Researcher: The target is a DUF5659 domain-containing protein from Bacillota.

Target sequence: MSEKKQGAPVKERTGFVTGDLNVATVLAYFDFPYTTRQTDRGTEFTFTNREDGVDVFEFATKRMKYDASLTVSVGKFLSLRKKLAQASRATSKK

Starting minibinder sequence: SKSKLERIKEISPPQKAMFLSNLLFLDFLERRRARGEDGGSREEIEEAFDRMLDELIKEGVEEVLEKNKDEIKAHDEALEKAFKAYEEELEEQ

The predicted pose of the binder on its target:
Amino acid sequence: MSEKKQGAPVKERTGFVTGDLNVATVLAYFDFPYTTRQTDRGTEFTFTNREDGVDVFEFATKRMKYDASLTVSVGKFLSLRKKLAQASRATSKK
Amino acid sequence: SKSKLERIKEISPPQKAMFLSNLLFLDFLERRRARGEDGGSREEIEEAFDRMLDELIKEGVEEVLEKNKDEIKAHDEALEKAFKAYEEELEEQ
């Protein structure tokens, strides 16, 4: 188990970038800090690790997909998704 | 406040909430087309979806979960299979 590949540089990444509103909503729901940038393809979200040290890359690529101990309130998730969508549209009009 | 807490439904893992969101959007588009409202810009369509979500959130999500339970169950089963395959790969390293 000590043989890790050189490809493990992903553990040195300090953020996670996504244009997927649903993914962004999950990460925001779990209190990952983020910024946004407008691109010709839409809003790009850049999330970084939480202040308590939780790794955003591992969370986005593994835990939110497979960790059954993580729960989401459906109503709160949908409300947050709406807020992010509205903010994205307001920003793009500038 | 007690009724609001009783209407809160939780799902796990978070991937399932993203799947539900996609189902809701597809159902919304189908209903919109059935009403002859299938035109409009992407922005107009998304604003209309936001308004539909506002009403859904106010009423609670139990009816939505029940209406889509077969699709959600199929997705959940597929997710469990993917997770088990992933665990088996880790153990074989």

All structures and binding outcomes here are computed predictions, not assay measurements.

The binder's loop residue P13 rests against target K65 and Y66. What does P13T do?

Modeller: The mutant is more likely to bind, by the model, and becomes the parent sequence. T13 only grazes target A68 and L70 to V72, but the pose shifts. Binder L5 reaches target S79, and binder I8 meets target V74 and G75, while binder I11 loses its backbone hydrogen bond to target V72. Removing the rigid proline may let the loop settle differently.

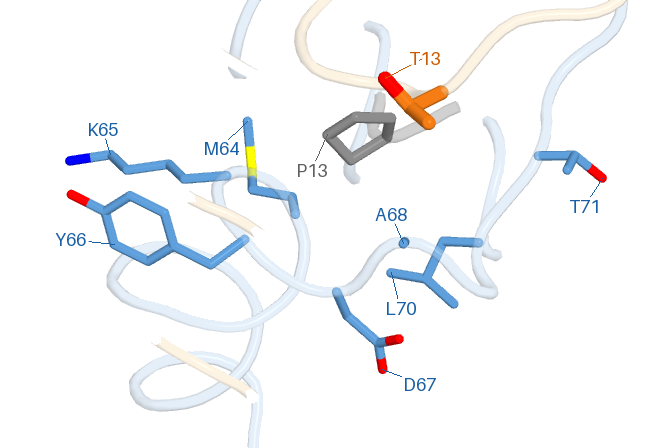
P13T near target K65, Y66 and A68, with the old side chain gray, the new one orange and target residues blue. These views use one predicted model apiece and draw its polar contacts as dashes; the discussion ignores those that don't recur across predictions.

Researcher: Binder S12 now shares a backbone hydrogen bond with target V72, and T13 skims that same target loop. What about S12V+T13P?

Modeller: Predicted binding becomes less likely, so the parent sequence stays. V12 keeps the bond and adds packing against target V74, but binder I8 and E10 lose theirs. The returning proline is the likelier cause, given the previous mutant.

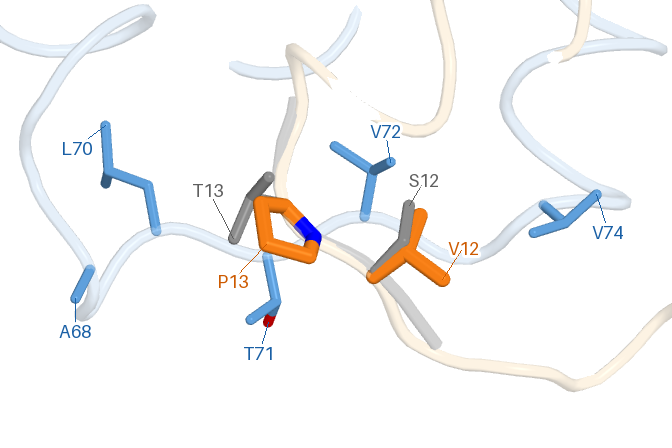
S12V+T13P beside target T71, V72 and V74.

Researcher: R31, in the binder's first helix, has no lasting contact with the target. How does R31E fare?

Modeller: It is less likely to bind, by the model, and is dropped. E31 makes no stable contact either, yet the pose shifts and binder E46 loses its salt bridge to target R81. The charge reversal presumably acts indirectly.

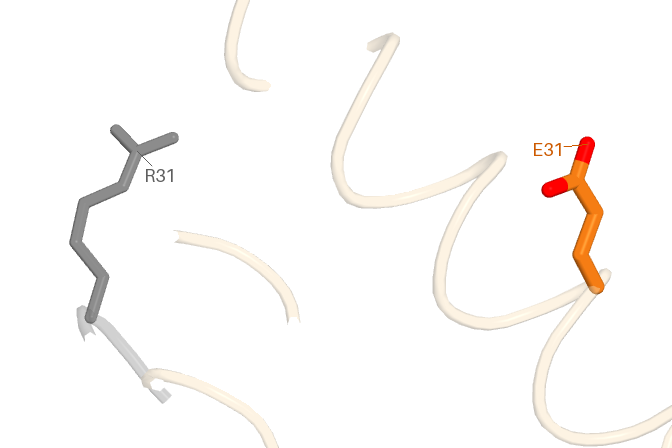
R31E, with the old binder overlaid on the new pose and no target residue close enough to draw.

Researcher: Binder L5 lies against target L78 and S79, binder E10 against target V74, and binder Y86 against target Y66. What happens with L5D+E10Y+Y86L?

Modeller: The model makes binding far less likely, and none is kept. D5 and L86 lose steady contact, while Y10 retains only the backbone hydrogen bond to target V74. Lost packing is a plausible cause, but no single edit can be blamed.

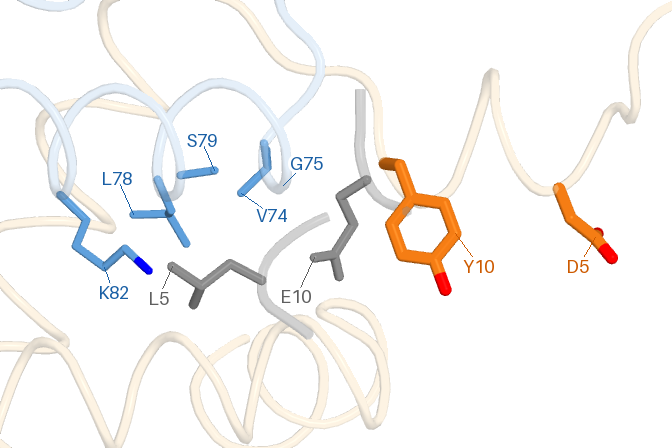
L5D+E10Y near target V74, L78 and S79.

Researcher: F83, in the binder's third helix, sits against target Y66 and A68. What does F83Q give?

Modeller: A mutant less likely to bind, by the model, so the parent sequence stands. The binder adopts a different pose, where Q83 has no steady partner. In this background, the aromatic ring may help hold the helix by target Y66.

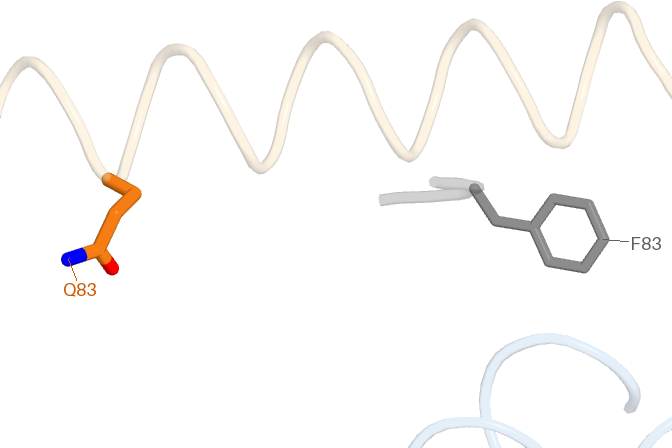
F83Q, with the old binder overlaid on the new pose and no target residue within drawing range.

Researcher: In the binder's loop, I11 touches target T71 and S73. How about I11L?

Modeller: Binding is far less likely in the prediction, and I11 stays. Leucine touches only target S73, and binder L5 and I8 lose packing too. Its different branching may unsettle the loop despite the similar chemistry.

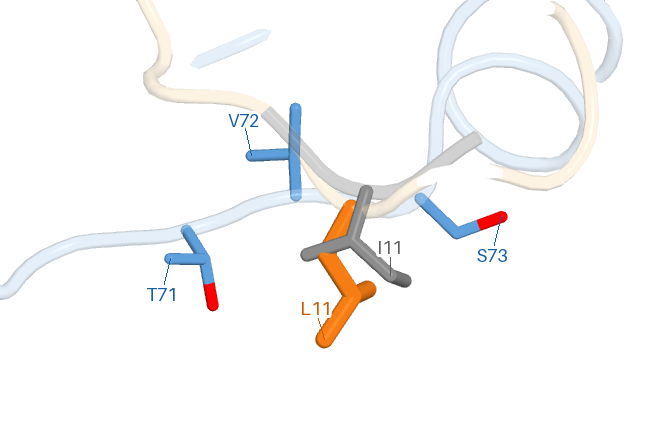
I11L beside target T71, V72 and S73.

Researcher: Binder S12 pairs with the backbone of target V72, and the binder's N22, in its first helix, hydrogen-bonds to the target's N22. What comes of S12V+N22S?

Modeller: This pair is more likely to bind, by the model, and both edits join the parent sequence. V12 keeps the backbone bond and packs against target V74, while S22 only brushes target N22. Binder I8 gains a backbone hydrogen bond to target S73. The added hydrophobic contact may help, though neither edit is isolated.

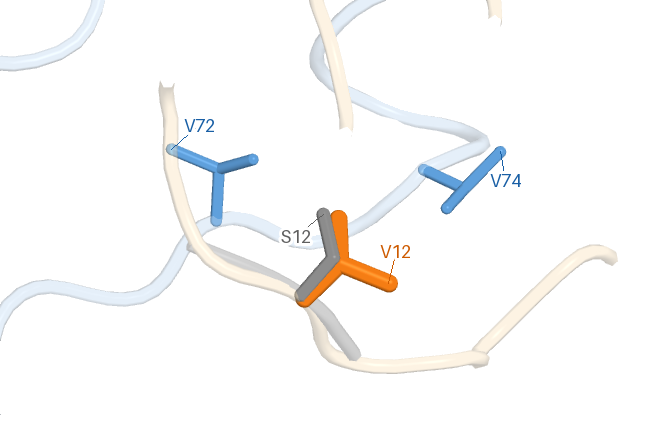
S12V beside target V72 and V74.

Researcher: Neighbouring binder S21 hydrogen-bonds to target N22 and R81. What does S21D do?

Modeller: It leaves the design far less likely to bind, by the model, and is discarded. The pose changes, and D21 holds neither partner. Although aspartate can pair with arginine, this spot probably suits a small, neutral hydroxyl.

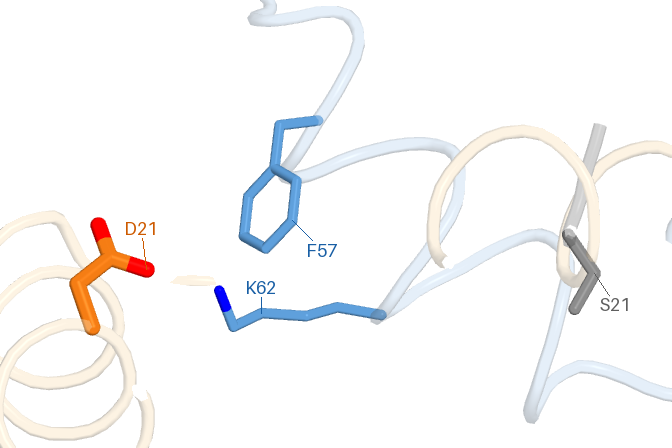
S21D near target F57 and K62, with the old binder overlaid on the new pose.

Researcher: Binder V12 bonds to the backbone of target V72 and leans on target V74. And V12L?

Modeller: The mutant is about as likely to bind, by the model, so V12 remains. Leucine makes the same contacts, suggesting room for either aliphatic side chain.

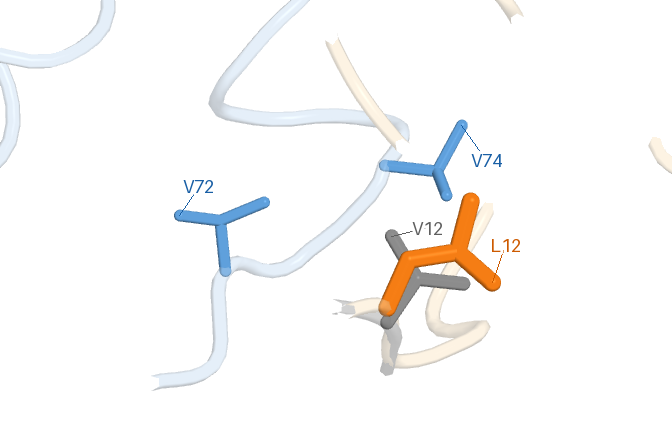
V12L beside target V72 and V74.

Researcher: M18, in the binder's first helix, nestles among target N22, V23, V26, M64 and F77, while binder F83 touches target Y66. What about M18Y+F83L?

Modeller: By the model, it is far less likely to bind, and both edits are dropped. No reliable pose emerges, so new contacts cannot be read. Tyrosine may be too bulky for the methionine's pocket, but F83L could contribute.

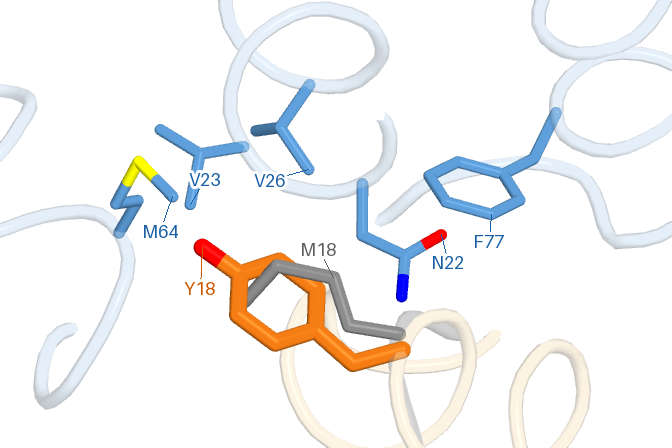
M18Y among target N22, V23, V26, M64 and F77.

Researcher: Binder E10 meets target V74 through both packing and a backbone hydrogen bond. How does E10K do?

Modeller: Modelled binding becomes far less likely, so E10 stays. Lysine keeps the bond but loses the packing, and binder L5 and I8 lose packing as well. The opposite charge may disturb how the loop lies.

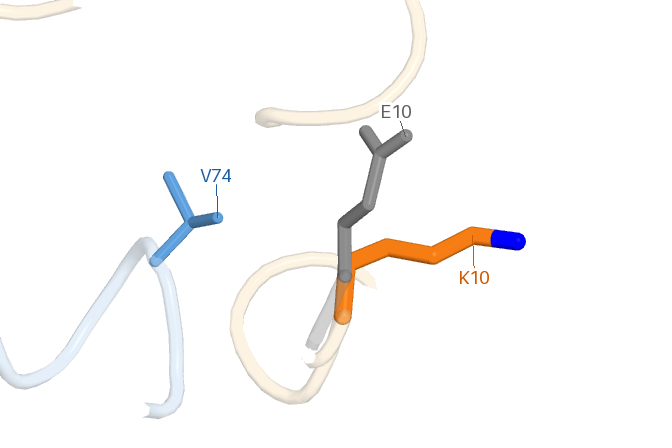
E10K beside target V74.

Researcher: L56, in the loop after the binder's second helix, only grazes target L78. What follows from L56Y?

Modeller: The mutant is far less likely to bind, by the model, and is set aside. Y56 finds no steady partner, binder L20 leaves target V74, and binder E47 loses its salt bridge to target R89. The larger ring may disrupt the binder's own packing.

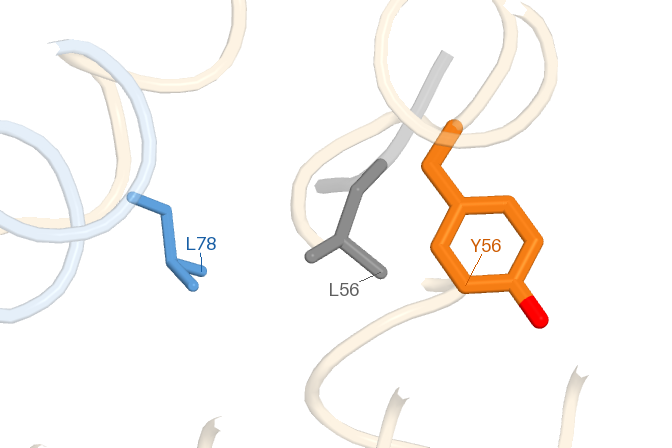
L56Y near target L78.

Researcher: D54, in the binder's second helix, forms a salt bridge with target K82. What does D54Y bring?

Modeller: The model finds binding far less likely, and D54 is retained. Tyrosine merely brushes target K82, so the lost charge pair is the probable reason.

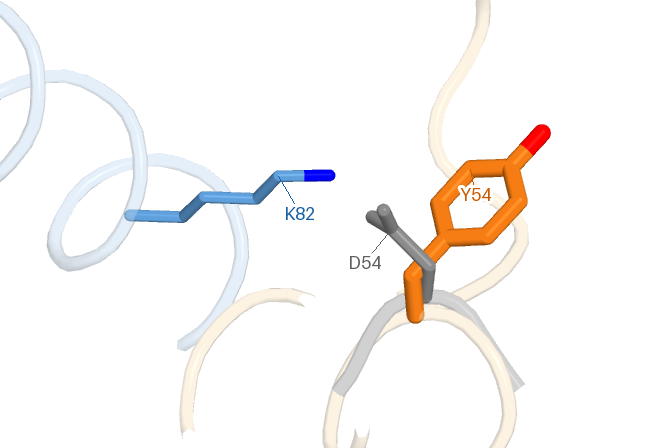
D54Y beside target K82.

Researcher: Binder I11 rests on target T71 and S73, while N68, in the binder's third helix, has no regular partner. How about I11E+N68Y?

Modeller: The predicted likelihood of binding is about unchanged, and neither edit is adopted. E11 hydrogen-bonds to target T71 and packs against V72, while Y68 stays unengaged. Binder E46 and F49 lose target R81, so gains and losses may cancel. Apparently position 11 need not be hydrophobic, and reaching target T71, which leucine fails to do, may matter more.

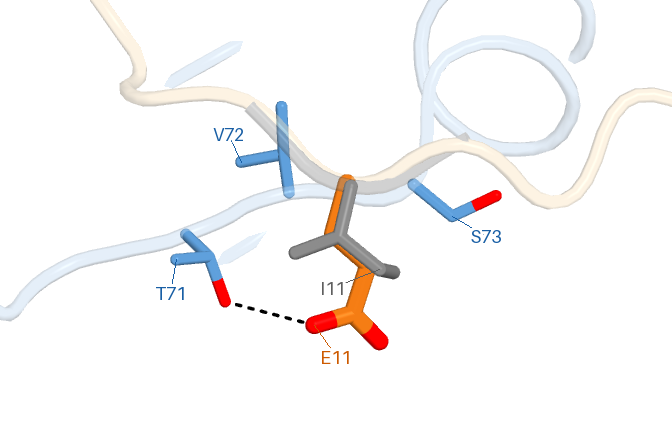
I11E beside target T71, V72 and S73.

Researcher: L24, in the binder's first helix, presses against target L78. What happens with L24Q?

Modeller: It is far less likely to bind, by the model, so leucine stays. Q24 still touches target L78, so the contacts alone do not explain it. A polar amide may be costly beside that hydrophobic side chain.

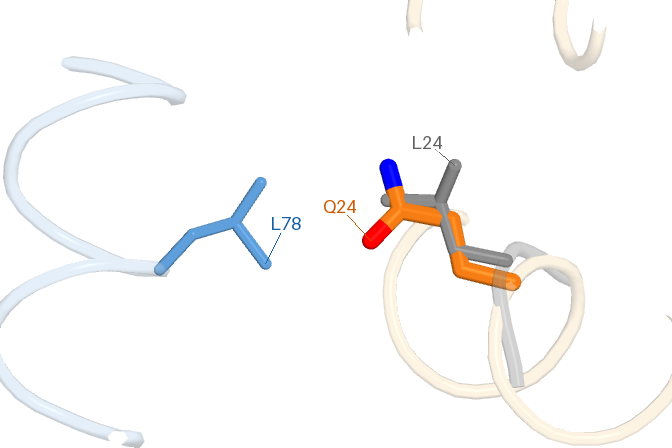
L24Q beside target L78.

Researcher: Binder loop residue E6 touches and hydrogen-bonds to target S79, and binder F83 lies on target Y66. What about E6F+F83L?

Modeller: Binding comes out far less likely in the model, and the parent sequence is unchanged. Neither new residue holds a contact, and binder L5 slips off target L78 and S79. Both ends of the binder may loosen, but the edits' effects cannot be separated.

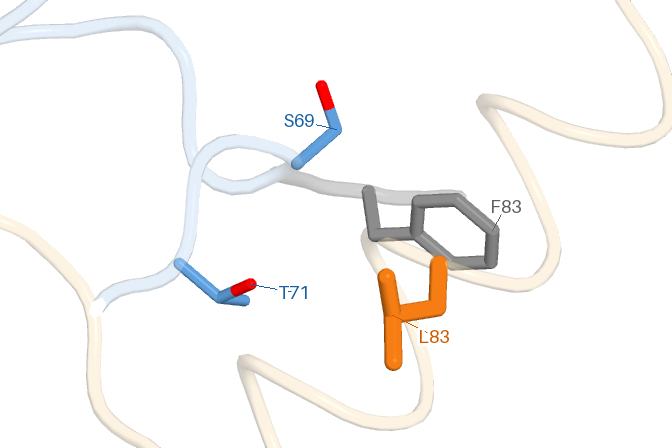
F83L near target S69 and T71, with the old binder overlaid on the new pose.

Researcher: Binder R42 and E71, in the second and third helices, lack stable target contacts, and binder F83 touches target Y66. How does R42E+E71K+F83Q fare?

Modeller: The model rates it more likely to bind, and it becomes the parent sequence. Q83 packs against target Y66 and A68. Binder P14 gains target V72, binder Y86 gains target D67, and binder Q15 forms a backbone hydrogen bond with target M64. Since F83Q alone does worse in an earlier parent sequence, its effect seems to depend on context, perhaps the two charge swaps or S12V+N22S.

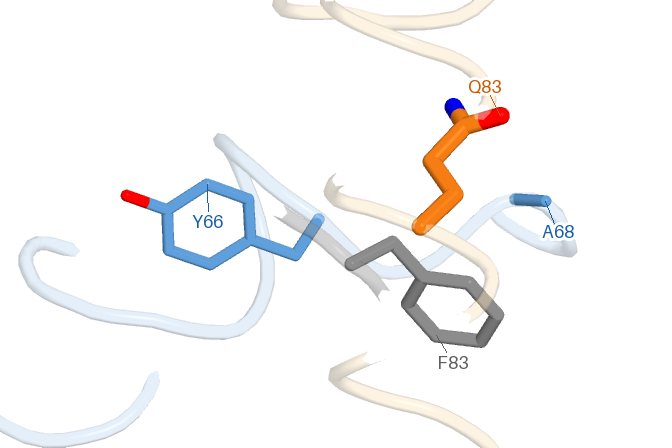
F83Q beside target Y66 and A68.

Researcher: A17, in the binder's first helix, sits against target F77. What does A17R do?

Modeller: This mutant is far less likely to bind, by the model, and is rejected. Its placement is too uncertain to assign contacts. A long, charged arginine probably cannot fit where a methyl group meets the aromatic ring.

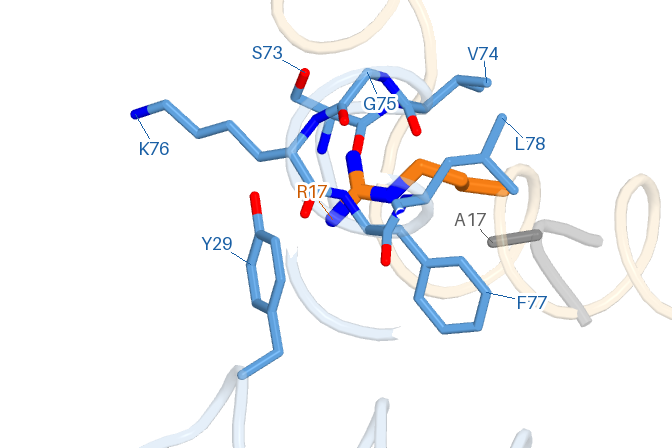
A17R near target Y29, V74, F77 and L78, with the mutant overlaid on the earlier design's pose.

Researcher: Which design is best overall?

Modeller: The one carrying S12V+P13T+N22S+R42E+E71K+F83Q. By the model, it is far more likely to bind than the start, and its interface is confidently predicted.

Final sequence: SKSKLERIKEIVTPQKAMFLSSLLFLDFLERRRARGEDGGSEEEIEEAFDRMLDELIKEGVEEVLEKNKDKIKAHDEALEKAQKAYEEELEEQ

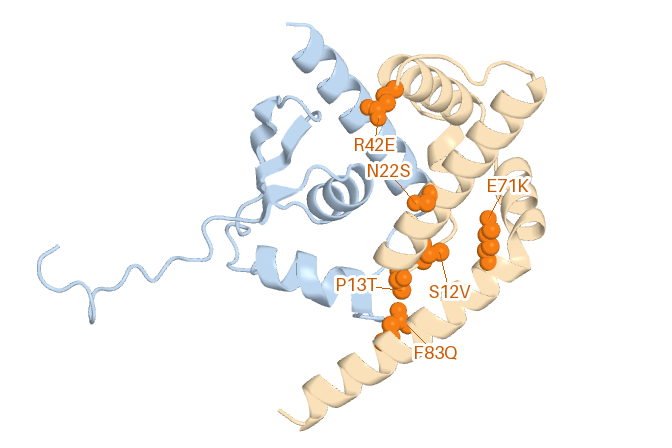
The final complex, with the target pale blue, the binder pale orange and side chains that differ from the start as orange spheres.

Researcher: What does this target want from a binder?

Modeller: The predictions favor a loop whose backbone pairs with target G75, V74 and V72 through binder positions 8, 10 and 12. They prefer glutamate to lysine at 10, isoleucine to leucine at 11 and threonine to proline at 13, and accept valine or leucine at 12.

In the first helix, they favor snug hydrophobic side chains: binder P14 and M18 around target V26, a small A17 against target F77, and binder L24 against target L78. Binder S21 supplies a neutral hydroxyl for target N22 and R81.

In the second helix, the favored design sets acidic E43, E46, E47, D50 and D54 against the target's basic R81, K82, R89 and K93. The third helix covers target Y66 with binder Y86 and, depending on context, phenylalanine or glutamine at 83.

The predictions argue against arginine at binder position 17, aspartate at 21, glutamine at 24, and tyrosine at 54, 56 and possibly 18. They also counsel care at positions with little direct contact, such as binder R31, where an edit can still move the pose.